# A nanobody interface with a Rhizobiaceae Hint domain-containing protein

## The starting design and its binding site

The starting design is a 115-residue nanobody (VHH) that sets all three of its complementarity-determining regions (CDRs) against a Hedgehog/Intein (Hint) domain-containing protein from Rhizobiaceae. All structures and changes in binding described here are computed rather than measured.

Target sequence: MSRKMTKRPAASGTTNPEAYSEPLPTLKCGSKPIFRSKAARDLACILDTNTDVATWFAPGPALTIGALAHVPDFRIVDRDETVRFVDAPGRVVELPSEKIEAVAREQGASYRLVSAGELYDGFRVRNARDLLRYAHVHVTLADRLRLLAVLDQEGSLSMADCFGIVRHGEPVATVASLILHGFLEVDLDEALLSPESFVRRIRN

Starting design: QLQLVESGGGLVQAGGSMRLSCAASRNIIDYIMGWHRQAPGKQRELVAKIIYIRTDYADSVKGRFTISRDNTKNTVYLQMNSLKVEDTAVYYCAAVGGLFDPEYWGQGTQVTVSS

Backbone model:
């Protein structure tokens, strides 16, 4: 997608500071992100742990509607190449959503505003934030191969048992990094991650 | 690092109401905040917990107790209505983080329900 405008139209919303900053890493962002709110940052954590998402950008492009524009919190590219524009909850969007969606559809994409209920009902935001502390941790080949070999034999292990297999790296960071990078899986939705959470190898 | 201080306990007659408060020394928005209680000679039990918009309650208190929070004050509340003698216990505030955070506990506040 290309931005052809010489001047950025006014953004919508009254709770939209220019940037929300915190030190938590990102994983699937295609460029350095700018988040308008904590809810946007939390949604990015969901995107980073969603296996259907290939890459995302924050903010998205300006969507021009007459003399006005709406800049969505995200542009998301899924692994099937579907493009979605998304706003995080708590944003005051003064333009009608139907008009924003129509402009997105003209570009072959969709648009929606994520509700607070969708984002915050459960444990996934908290679990994703914990894992993302280790998004850039390097895992030794020896630790990775050892863990995968044991999981191939056992089927699943508790997170605590996985920690005991790690020899070279920090155990929590190693397991978290392997989950984030698609080698291991664990349920992120139904409970807070704990030493009792069961981990499996991702096959493929 | 995270400190929790309970208040609001005391003596109340059965059928009465009481509100407990738990003041946190830091932002608590991303923690599971909870209330536990321990009656004399009993094990500590979960009463209620809250994370983001989700609340959960022990069966013995459903419909009578309400957990809530005010993130601007870093405070969690337990509203206790229709109190029974068996609700008599020391009530503890707890904050539960992820794998990287220890559990944090307050010192407790006594609730005594007289008939």
């Amino acid at each position: 997608m290309s931005r052809k405008m010489t001047k950025r139209p006014a953004a919508s919303g009254t709770t939209n500071p220019e940037a929300y900053s915190e030190p938590l890493p990102t994983l699937k962002c295609g460029s350095k992100p700018i988040f308008r709110s904590k809810a946007a940052r939390d949604l990015a954590c969901i995107l980073d742990t969603n296996t259907d998402v290939a890459t995302w950008f924050a903010p998205g492009p300006a969507l021009t509607i007459g003399a006005l524009a709406h800049v969505p919190d995200f542009r998301i590219v899924d692994r099937d190449e579907t493009v979605r524009f998304v706003d995080a909850p708590g944003r005051v969007v003064e333009l009608p959503s139907e008009k924003i969606e129509a402009v997105a559809r003209e570009q072959g994409a969709s648009y929606r505003l994520v509700s607070a209920g969708e984002l915050y009902d459960g444990f996934r935001v908290r679990n994703a934030r914990d894992l993302l502390r280790y998004a850039h941790v390097h895992v030794t080949l020896a630790d990775r191969l050892r863990l995968l070999a044991v999981l191939d034999q056992e089927g699943s292990l508790s997170m605590a048992d996985c920690f005991g297999i790690v020899r070279h790296g920090e155990p929590v960071a190693t397991v978290a990094s392997l989950i984030l990078h698609g080698f291991l899986e664990v349920d992120l939705d139904e409970a807070l991650l704990s030493p009792e959470s069961f981990v499996r190898r991702i096959r493929n | 690092q995270l400190q929790l201080v309970e208040s609001g306990g005391g003596l109340v007659q059965a059928g009465g109401s009481m509100r407990l408060s738990c003041a946190a020394s830091r932002n608590i928005i991303d923690y599971i905040m909870g209330w536990h209680r321990q009656a004399p000679g009993k094990q500590r039990e979960l009463v209620a917990k809250i994370i983001y918009i989700r609340t959960d309650y022990a069966d013995s208190v459903k419909g009578r107790f309400t957990i809530s929070r005010d993130n601007t004050k870093n405070t969690v509340y337990l509203q206790m209505n229709s109190l029974k003698v068996e609700d008599t216990a020391v009530y503890y505030c707890a904050a539960v983080g992820g794998l990287f955070d220890p559990e944090y506990w307050g010192q407790g506040t006594q609730v005594t329900v007289s008939s």

Residues are numbered sequentially along each chain, without an antibody numbering scheme. In CDR1, binder I29 rests against target K38, while binder D30 forms salt bridges with target K38 and R129. In CDR2, binder I51, Y52, I53 and R54 cover the largely helical target segment from Y120 to R126. In CDR3, binder L99 meets target M159 and the L193–P195 loop, binder F100 lies against target D130, Y134 and V172, and binder D101 pairs with target R126 and R133.

Each variant is made from, and compared with, the best design so far, called the parent. All mutations are in the binder.

## Polar and nonpolar contacts across the three loops

With Y31W+R54S, predicted binding improves, and this variant becomes the parent. In CDR1, Y31 has no persistent partner, and tryptophan only grazes target R126. In CDR2, R54 leans on target F123, whereas the small serine sits against target G122 and hydrogen-bonds to its backbone. A hydroxyl suits exposed loop backbone, but either mutation could account for the gain.

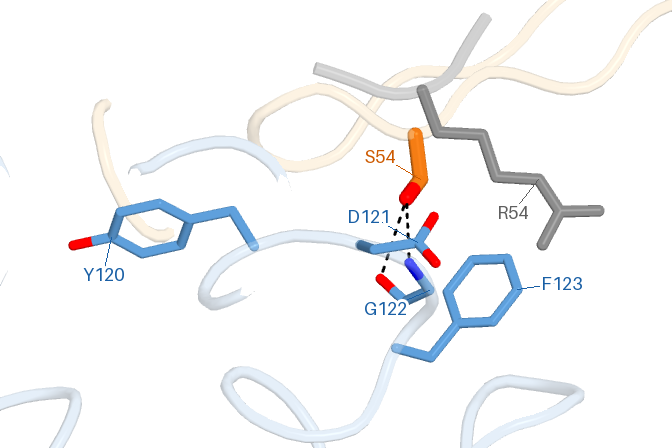
R54S beside target Y120, D121, G122 and F123, with the old side chain in gray, the new one in orange and target residues in blue. Throughout, dashed lines are the polar contacts of just the one model drawn; the text counts only contacts that most of the models share.

The D30V+L99Y variant should bind far less tightly than the parent and is set aside. Binder D30 bridges target K38 and R129, while L99 here touches target D130 and L193, with a backbone hydrogen bond to the former. The variant cannot be placed reliably, so the cause is an inference: valine removes a complementary charge, and tyrosine adds bulk and polarity to CDR3.

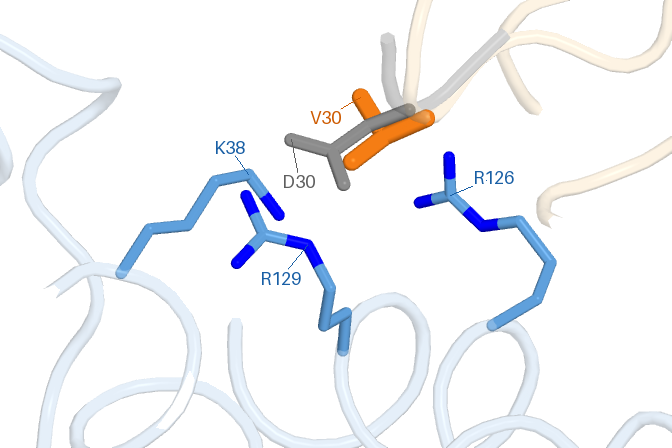
D30V laid onto the parent's pose, near target K38, R126 and R129.

Y52F+F100D is expected to lower affinity sharply, and the parent stays. Binder Y52 lies against target Y120, V125 and R126, and F100 now meets target F163, V172 and P195. No dependable arrangement emerges for the variant. Putting a carboxylate among those nonpolar neighbours of F100 is plausibly costly, although the lost tyrosine hydroxyl may also matter.

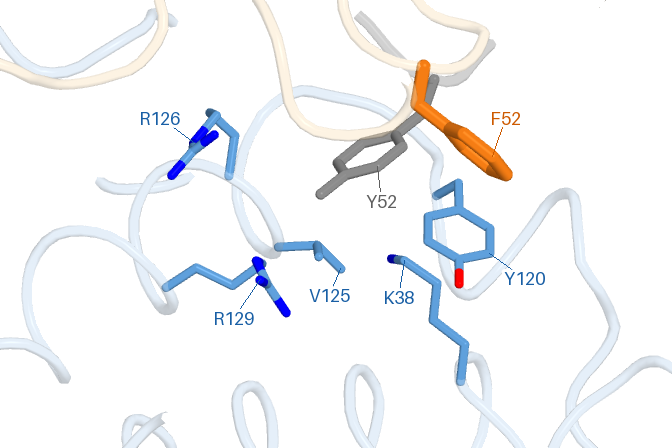
Y52F laid onto the parent's pose, with target Y120, V125 and R126.

L99H greatly weakens predicted binding and is not kept. It alters only the CDR3 leucine that contacts target D130 and L193, yet leaves the binding mode uncertain. The polar imidazole is probably a poor substitute for an aliphatic side chain beside the target's leucine.

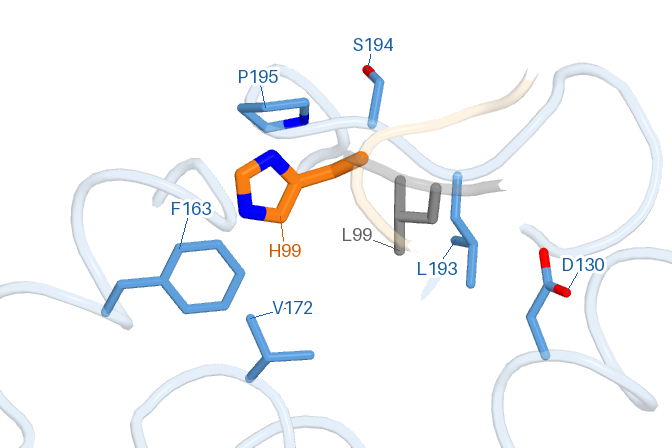
L99H among target D130, F163, V172 and L193–P195.

For I51T, modelled binding suffers badly, so isoleucine is retained. This CDR2 residue rests on target F123 and R126; with threonine, the complex has no trustworthy geometry. A shorter, more polar side chain would presumably cover the aromatic ring and the arginine's hydrocarbon stem less well.

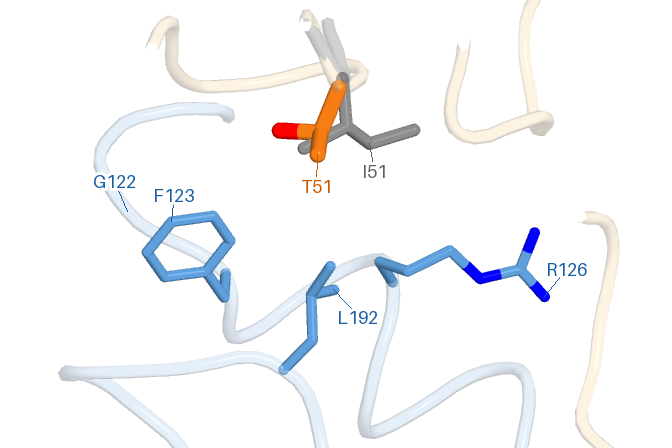
I51T laid onto the parent's pose, near target F123, R126 and L192.

## The basic patch and the tip of CDR2

The D30E+W31E variant should bind more tightly than the parent, which it replaces. Binder E30 keeps the aspartate's salt bridges to target K38 and R129 and its backbone hydrogen bond to R126. E31, like the tryptophan, only brushes target R126. The nanobody shifts, moving I53 from target G117 to A116 and breaking the hydrogen bond between binder S54 and target G122. Extra negative charge near this basic patch may help, but the contacts do not clearly explain the gain.

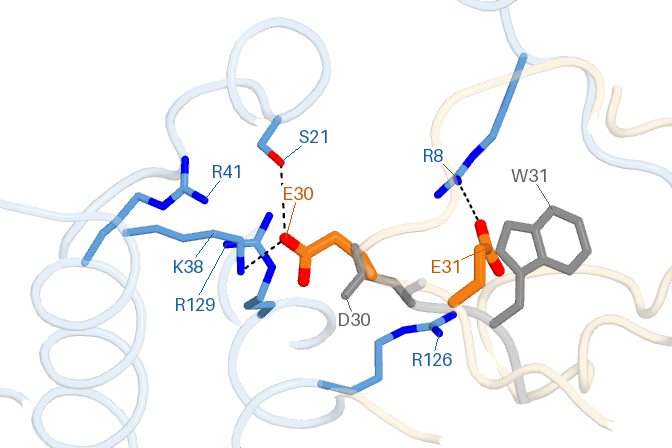
D30E+W31E facing target K38, R41, R126 and R129.

E30W is expected to reduce affinity severely and is discarded. The CDR1 glutamate pairs with target K38 and R129, which a neutral indole cannot do through salt bridges. The variant's placement is unresolved, but lost charge and added bulk are both likely penalties.

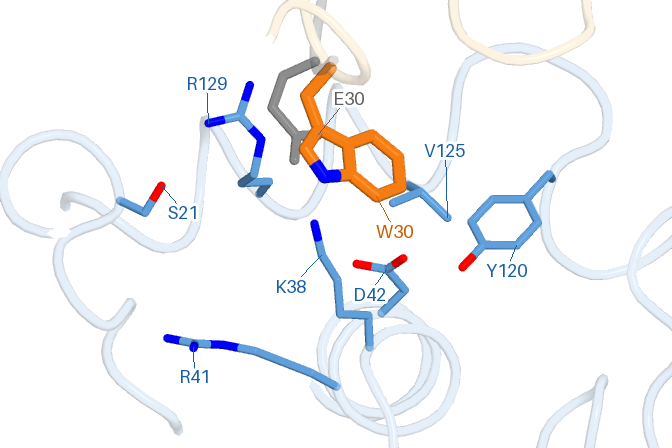
E30W near target K38, R41, D42 and R129.

I53T markedly weakens computed binding, leaving the parent in place. At the tip of CDR2, isoleucine lies against the helical target residues A116 and Y120. Threonine's contacts cannot be assigned with confidence. Since both side chains are β-branched, size and hydrophobicity appear to be what this surface favors.

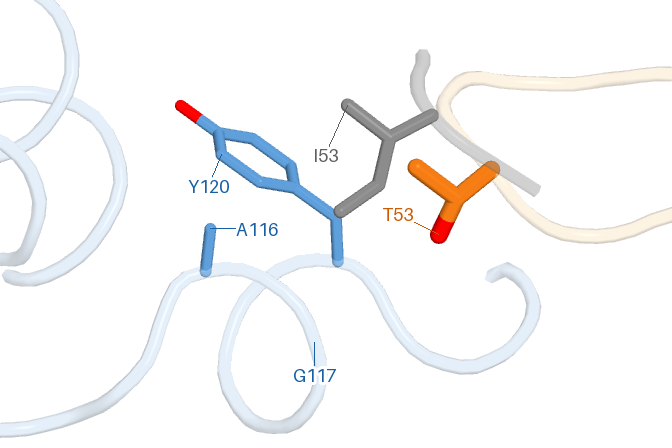
I53T beside target A116, G117 and Y120.

## The CDR3 glycines, the CDR2 tyrosine and the rim

In the case of G98K, predicted binding suffers heavily, and glycine stays. This CDR3 residue lightly touches target L192 and L193, and the lysine variant finds no well-defined position. A long cation may fit poorly beside these leucines, or the loop may need glycine's backbone freedom.

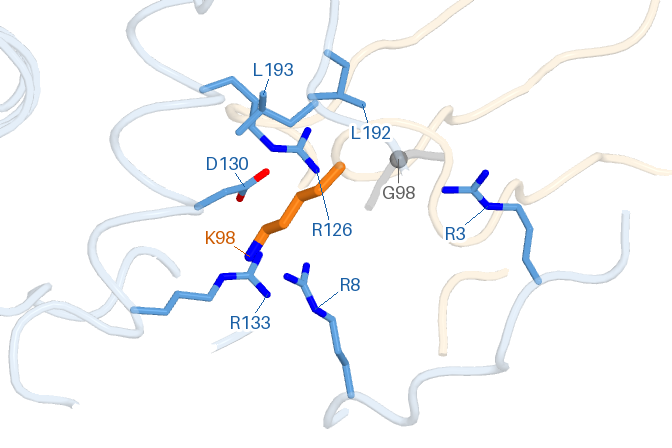
G98K laid onto the parent's pose, with target R126, R133, L192 and L193.

The Y52G variant should bind much less tightly than the parent and is dropped. It removes the entire CDR2 side chain that meets target Y120, V125 and R126. No reliable complex results, plausibly because that surface is left uncovered and the loop becomes more flexible.

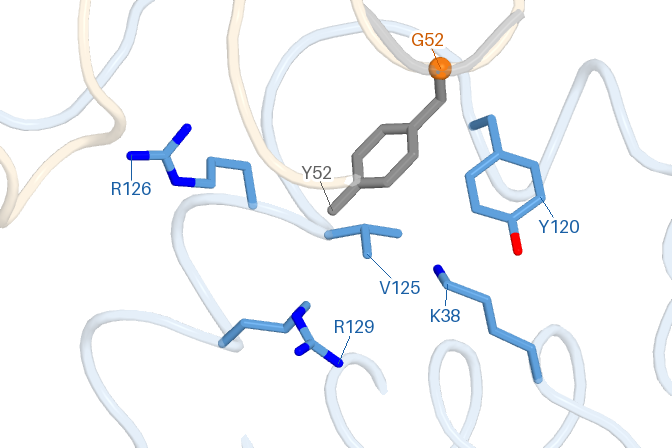
Y52G laid onto the parent's pose, near target Y120, V125 and R126.

G97R+Y104H is expected to lower affinity steeply, so neither CDR3 mutation is kept. Binder G97 skims target L192, Y104 has no lasting target contact, and the variant's orientation is uncertain. These sparse contacts explain little, although an arginine might distort the loop or be repelled by the target's basic residues.

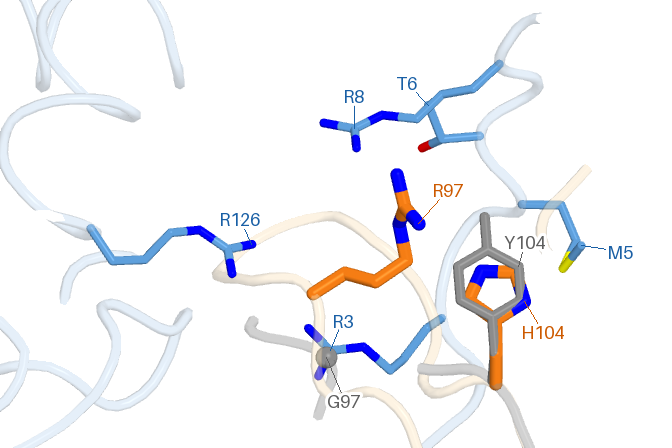
G97R+Y104H laid onto the parent's pose, with target R3, M5, T6, R8 and R126.

N27I+E103Y weakens modelled binding by a wide margin, and the parent stands. In CDR1, N27 touches target Y20, while E103 in CDR3 has no consistent partner. Without a credible structure for the variant, the cause remains open; altered loop shape and lost negative charge are both possible.

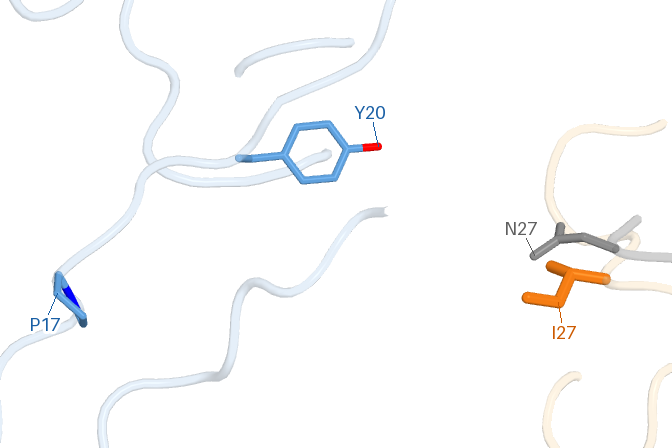
N27I beside target P17 and Y20.

## The CDR2 edge and the CDR3 hydrophobic patch

With S54R, predicted binding improves, giving a new parent. Serine at this stage hydrogen-bonds to the backbone of target Y120, whereas arginine extends along target D121, G122 and F123. As the nanobody shifts, binder I53 trades target A116 for D121, and binder F100 reaches target R133. Broader coverage near an acidic residue may outweigh the lost hydrogen bond. The result also cautions against crediting serine for the earlier Y31W+R54S gain.

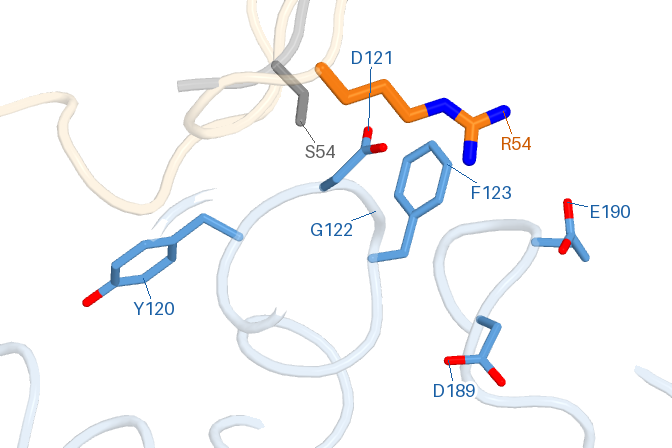
S54R with target Y120–F123, D189 and E190.

The F100A variant should bind about as well as the parent, which is retained. The CDR3 phenylalanine contacts target D130, R133, Y134 and V172, while alanine scarcely reaches R133 and Y134. Binder L99 also loses target F163 and P195. The contacts do not explain this tolerance, which suggests that the Y52F+F100D penalty arises from something other than losing the F100 ring.

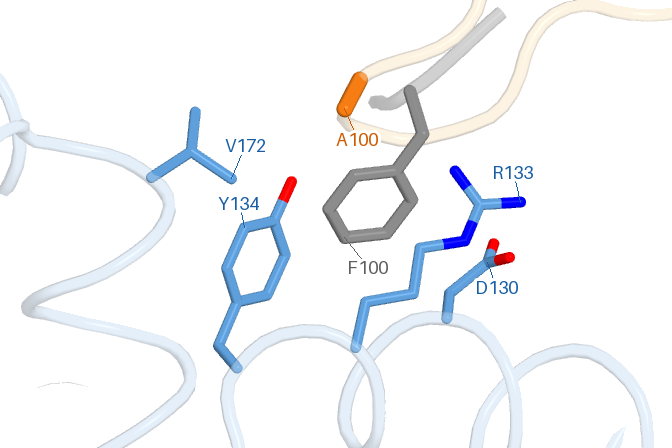
F100A beside target D130, R133, Y134 and V172.

E30D+L99I is expected to raise affinity, and both mutations are carried forward. In CDR1, aspartate preserves the glutamate's contacts. In CDR3, isoleucine keeps leucine's packing against target M159, F163 and L193–P195 and adds V172. A backbone hydrogen bond to target L193 is lost, as is the contact between binder F100 and target R133. A closer fit of isoleucine to this hydrophobic patch is a reasonable explanation, though neither mutation is tested alone.

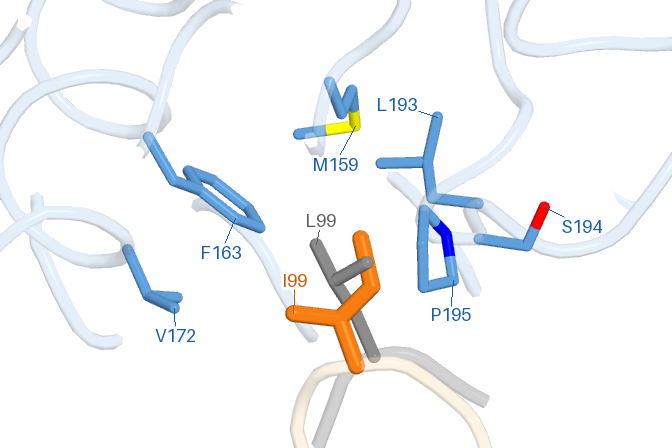
L99I among target M159, F163, V172 and L193–P195.

## The surface around target Y120, F123 and L192

Y52Q strongly weakens predicted binding and is rejected. The CDR2 tyrosine contacts target Y120 and V125, but glutamine retains only Y120. CDR1 loosens too: D30 loses its backbone hydrogen bond to target R126 and its packing against R129, and E31 loses the salt bridge it makes with R126 in the parent. Binder F100 gains target L131, apparently without compensating. The tyrosine ring may therefore help seat the neighbouring charged residues.

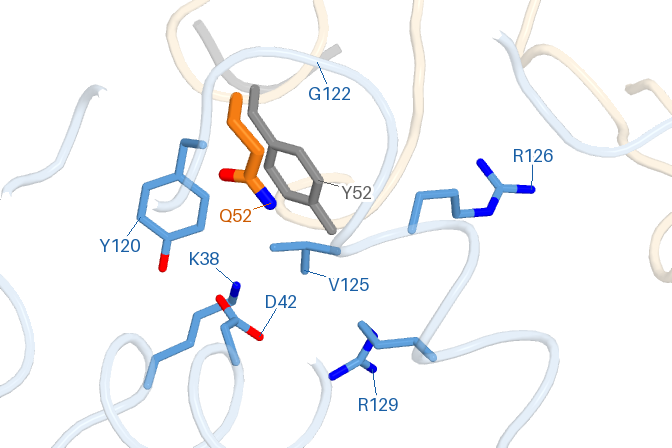
Y52Q with target Y120, V125, R126 and R129.

For Y52L+G98F, computed binding suffers severely, and the parent is unchanged. Leucine replaces the CDR2 ring lying on target Y120 and V125, while phenylalanine adds bulk where CDR3 passes target L192 and L193. The new contacts are indeterminate, and the single mutations at both positions suggest that either change could be responsible.

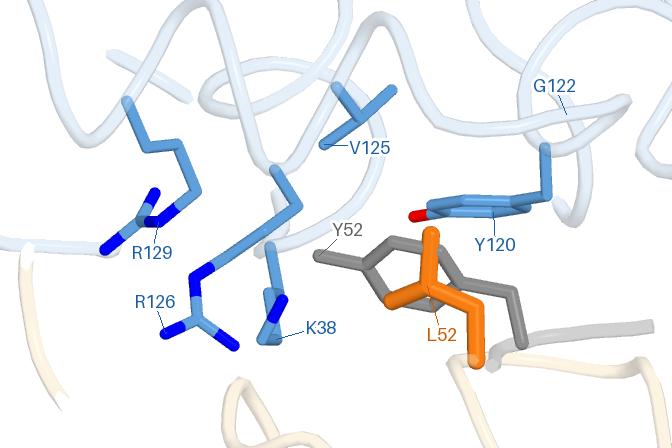
Y52L near target Y120, V125 and R126.

The I32V variant should bind more tightly than the parent and is adopted. In CDR1, valine keeps isoleucine's contacts with target F123 and L192. Elsewhere, binder R54 gains a salt bridge to target E190, binder I99 forms a backbone-to-backbone hydrogen bond with target L193, and binder I51 loses target R126. The smaller side chain may let the adjacent loops settle more favorably.

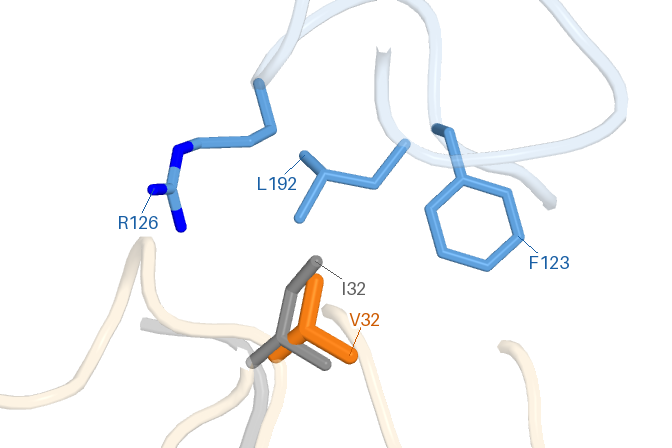
I32V beside target F123, R126 and L192.

## The interface as a whole

The best design is the I32V variant: QLQLVESGGGLVQAGGSMRLSCAASRNIIDEVMGWHRQAPGKQRELVAKIIYIRTDYADSVKGRFTISRDNTKNTVYLQMNSLKVEDTAVYYCAAVGGIFDPEYWGQGTQVTVSS

It differs from the start by Y31E+I32V+L99I, with D30 and R54 back at their starting identities. It is predicted to bind far better than the starting design, and its interface is modelled with confidence.

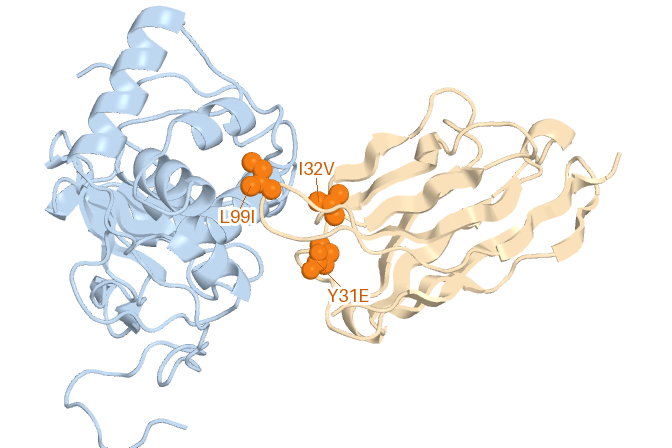
The whole final complex, with the target in pale blue, the binder in pale orange and side chains that differ from the start as orange spheres.

The predictions favor a binder that meets the target's basic residues with carboxylates. Binder position 30 accepts aspartate or glutamate opposite target K38 and R129, despite the nearby like charge of target D42. Binder E31 pairs with target R126, and binder D101 with R126 and R133, although neither contribution is tested in isolation.

The predicted nonpolar interface rests on binder I51, Y52 and I53 along target Y120–R126, and on an aliphatic residue at binder position 99 against target M159, F163, V172 and L193–P195. Valine is favored over isoleucine at binder position 32, and arginine over serine at 54, near target E190. Binder position 100 tolerates alanine in place of its ring.

The predictions argue against removing the charge at binder position 30, placing polar residues at 51, 53 or 99, replacing Y52, or putting a large side chain at G98. Binder N27, G97, E103 and Y104 also warrant caution, as does an acid at position 100, though the evidence there comes only from paired mutations.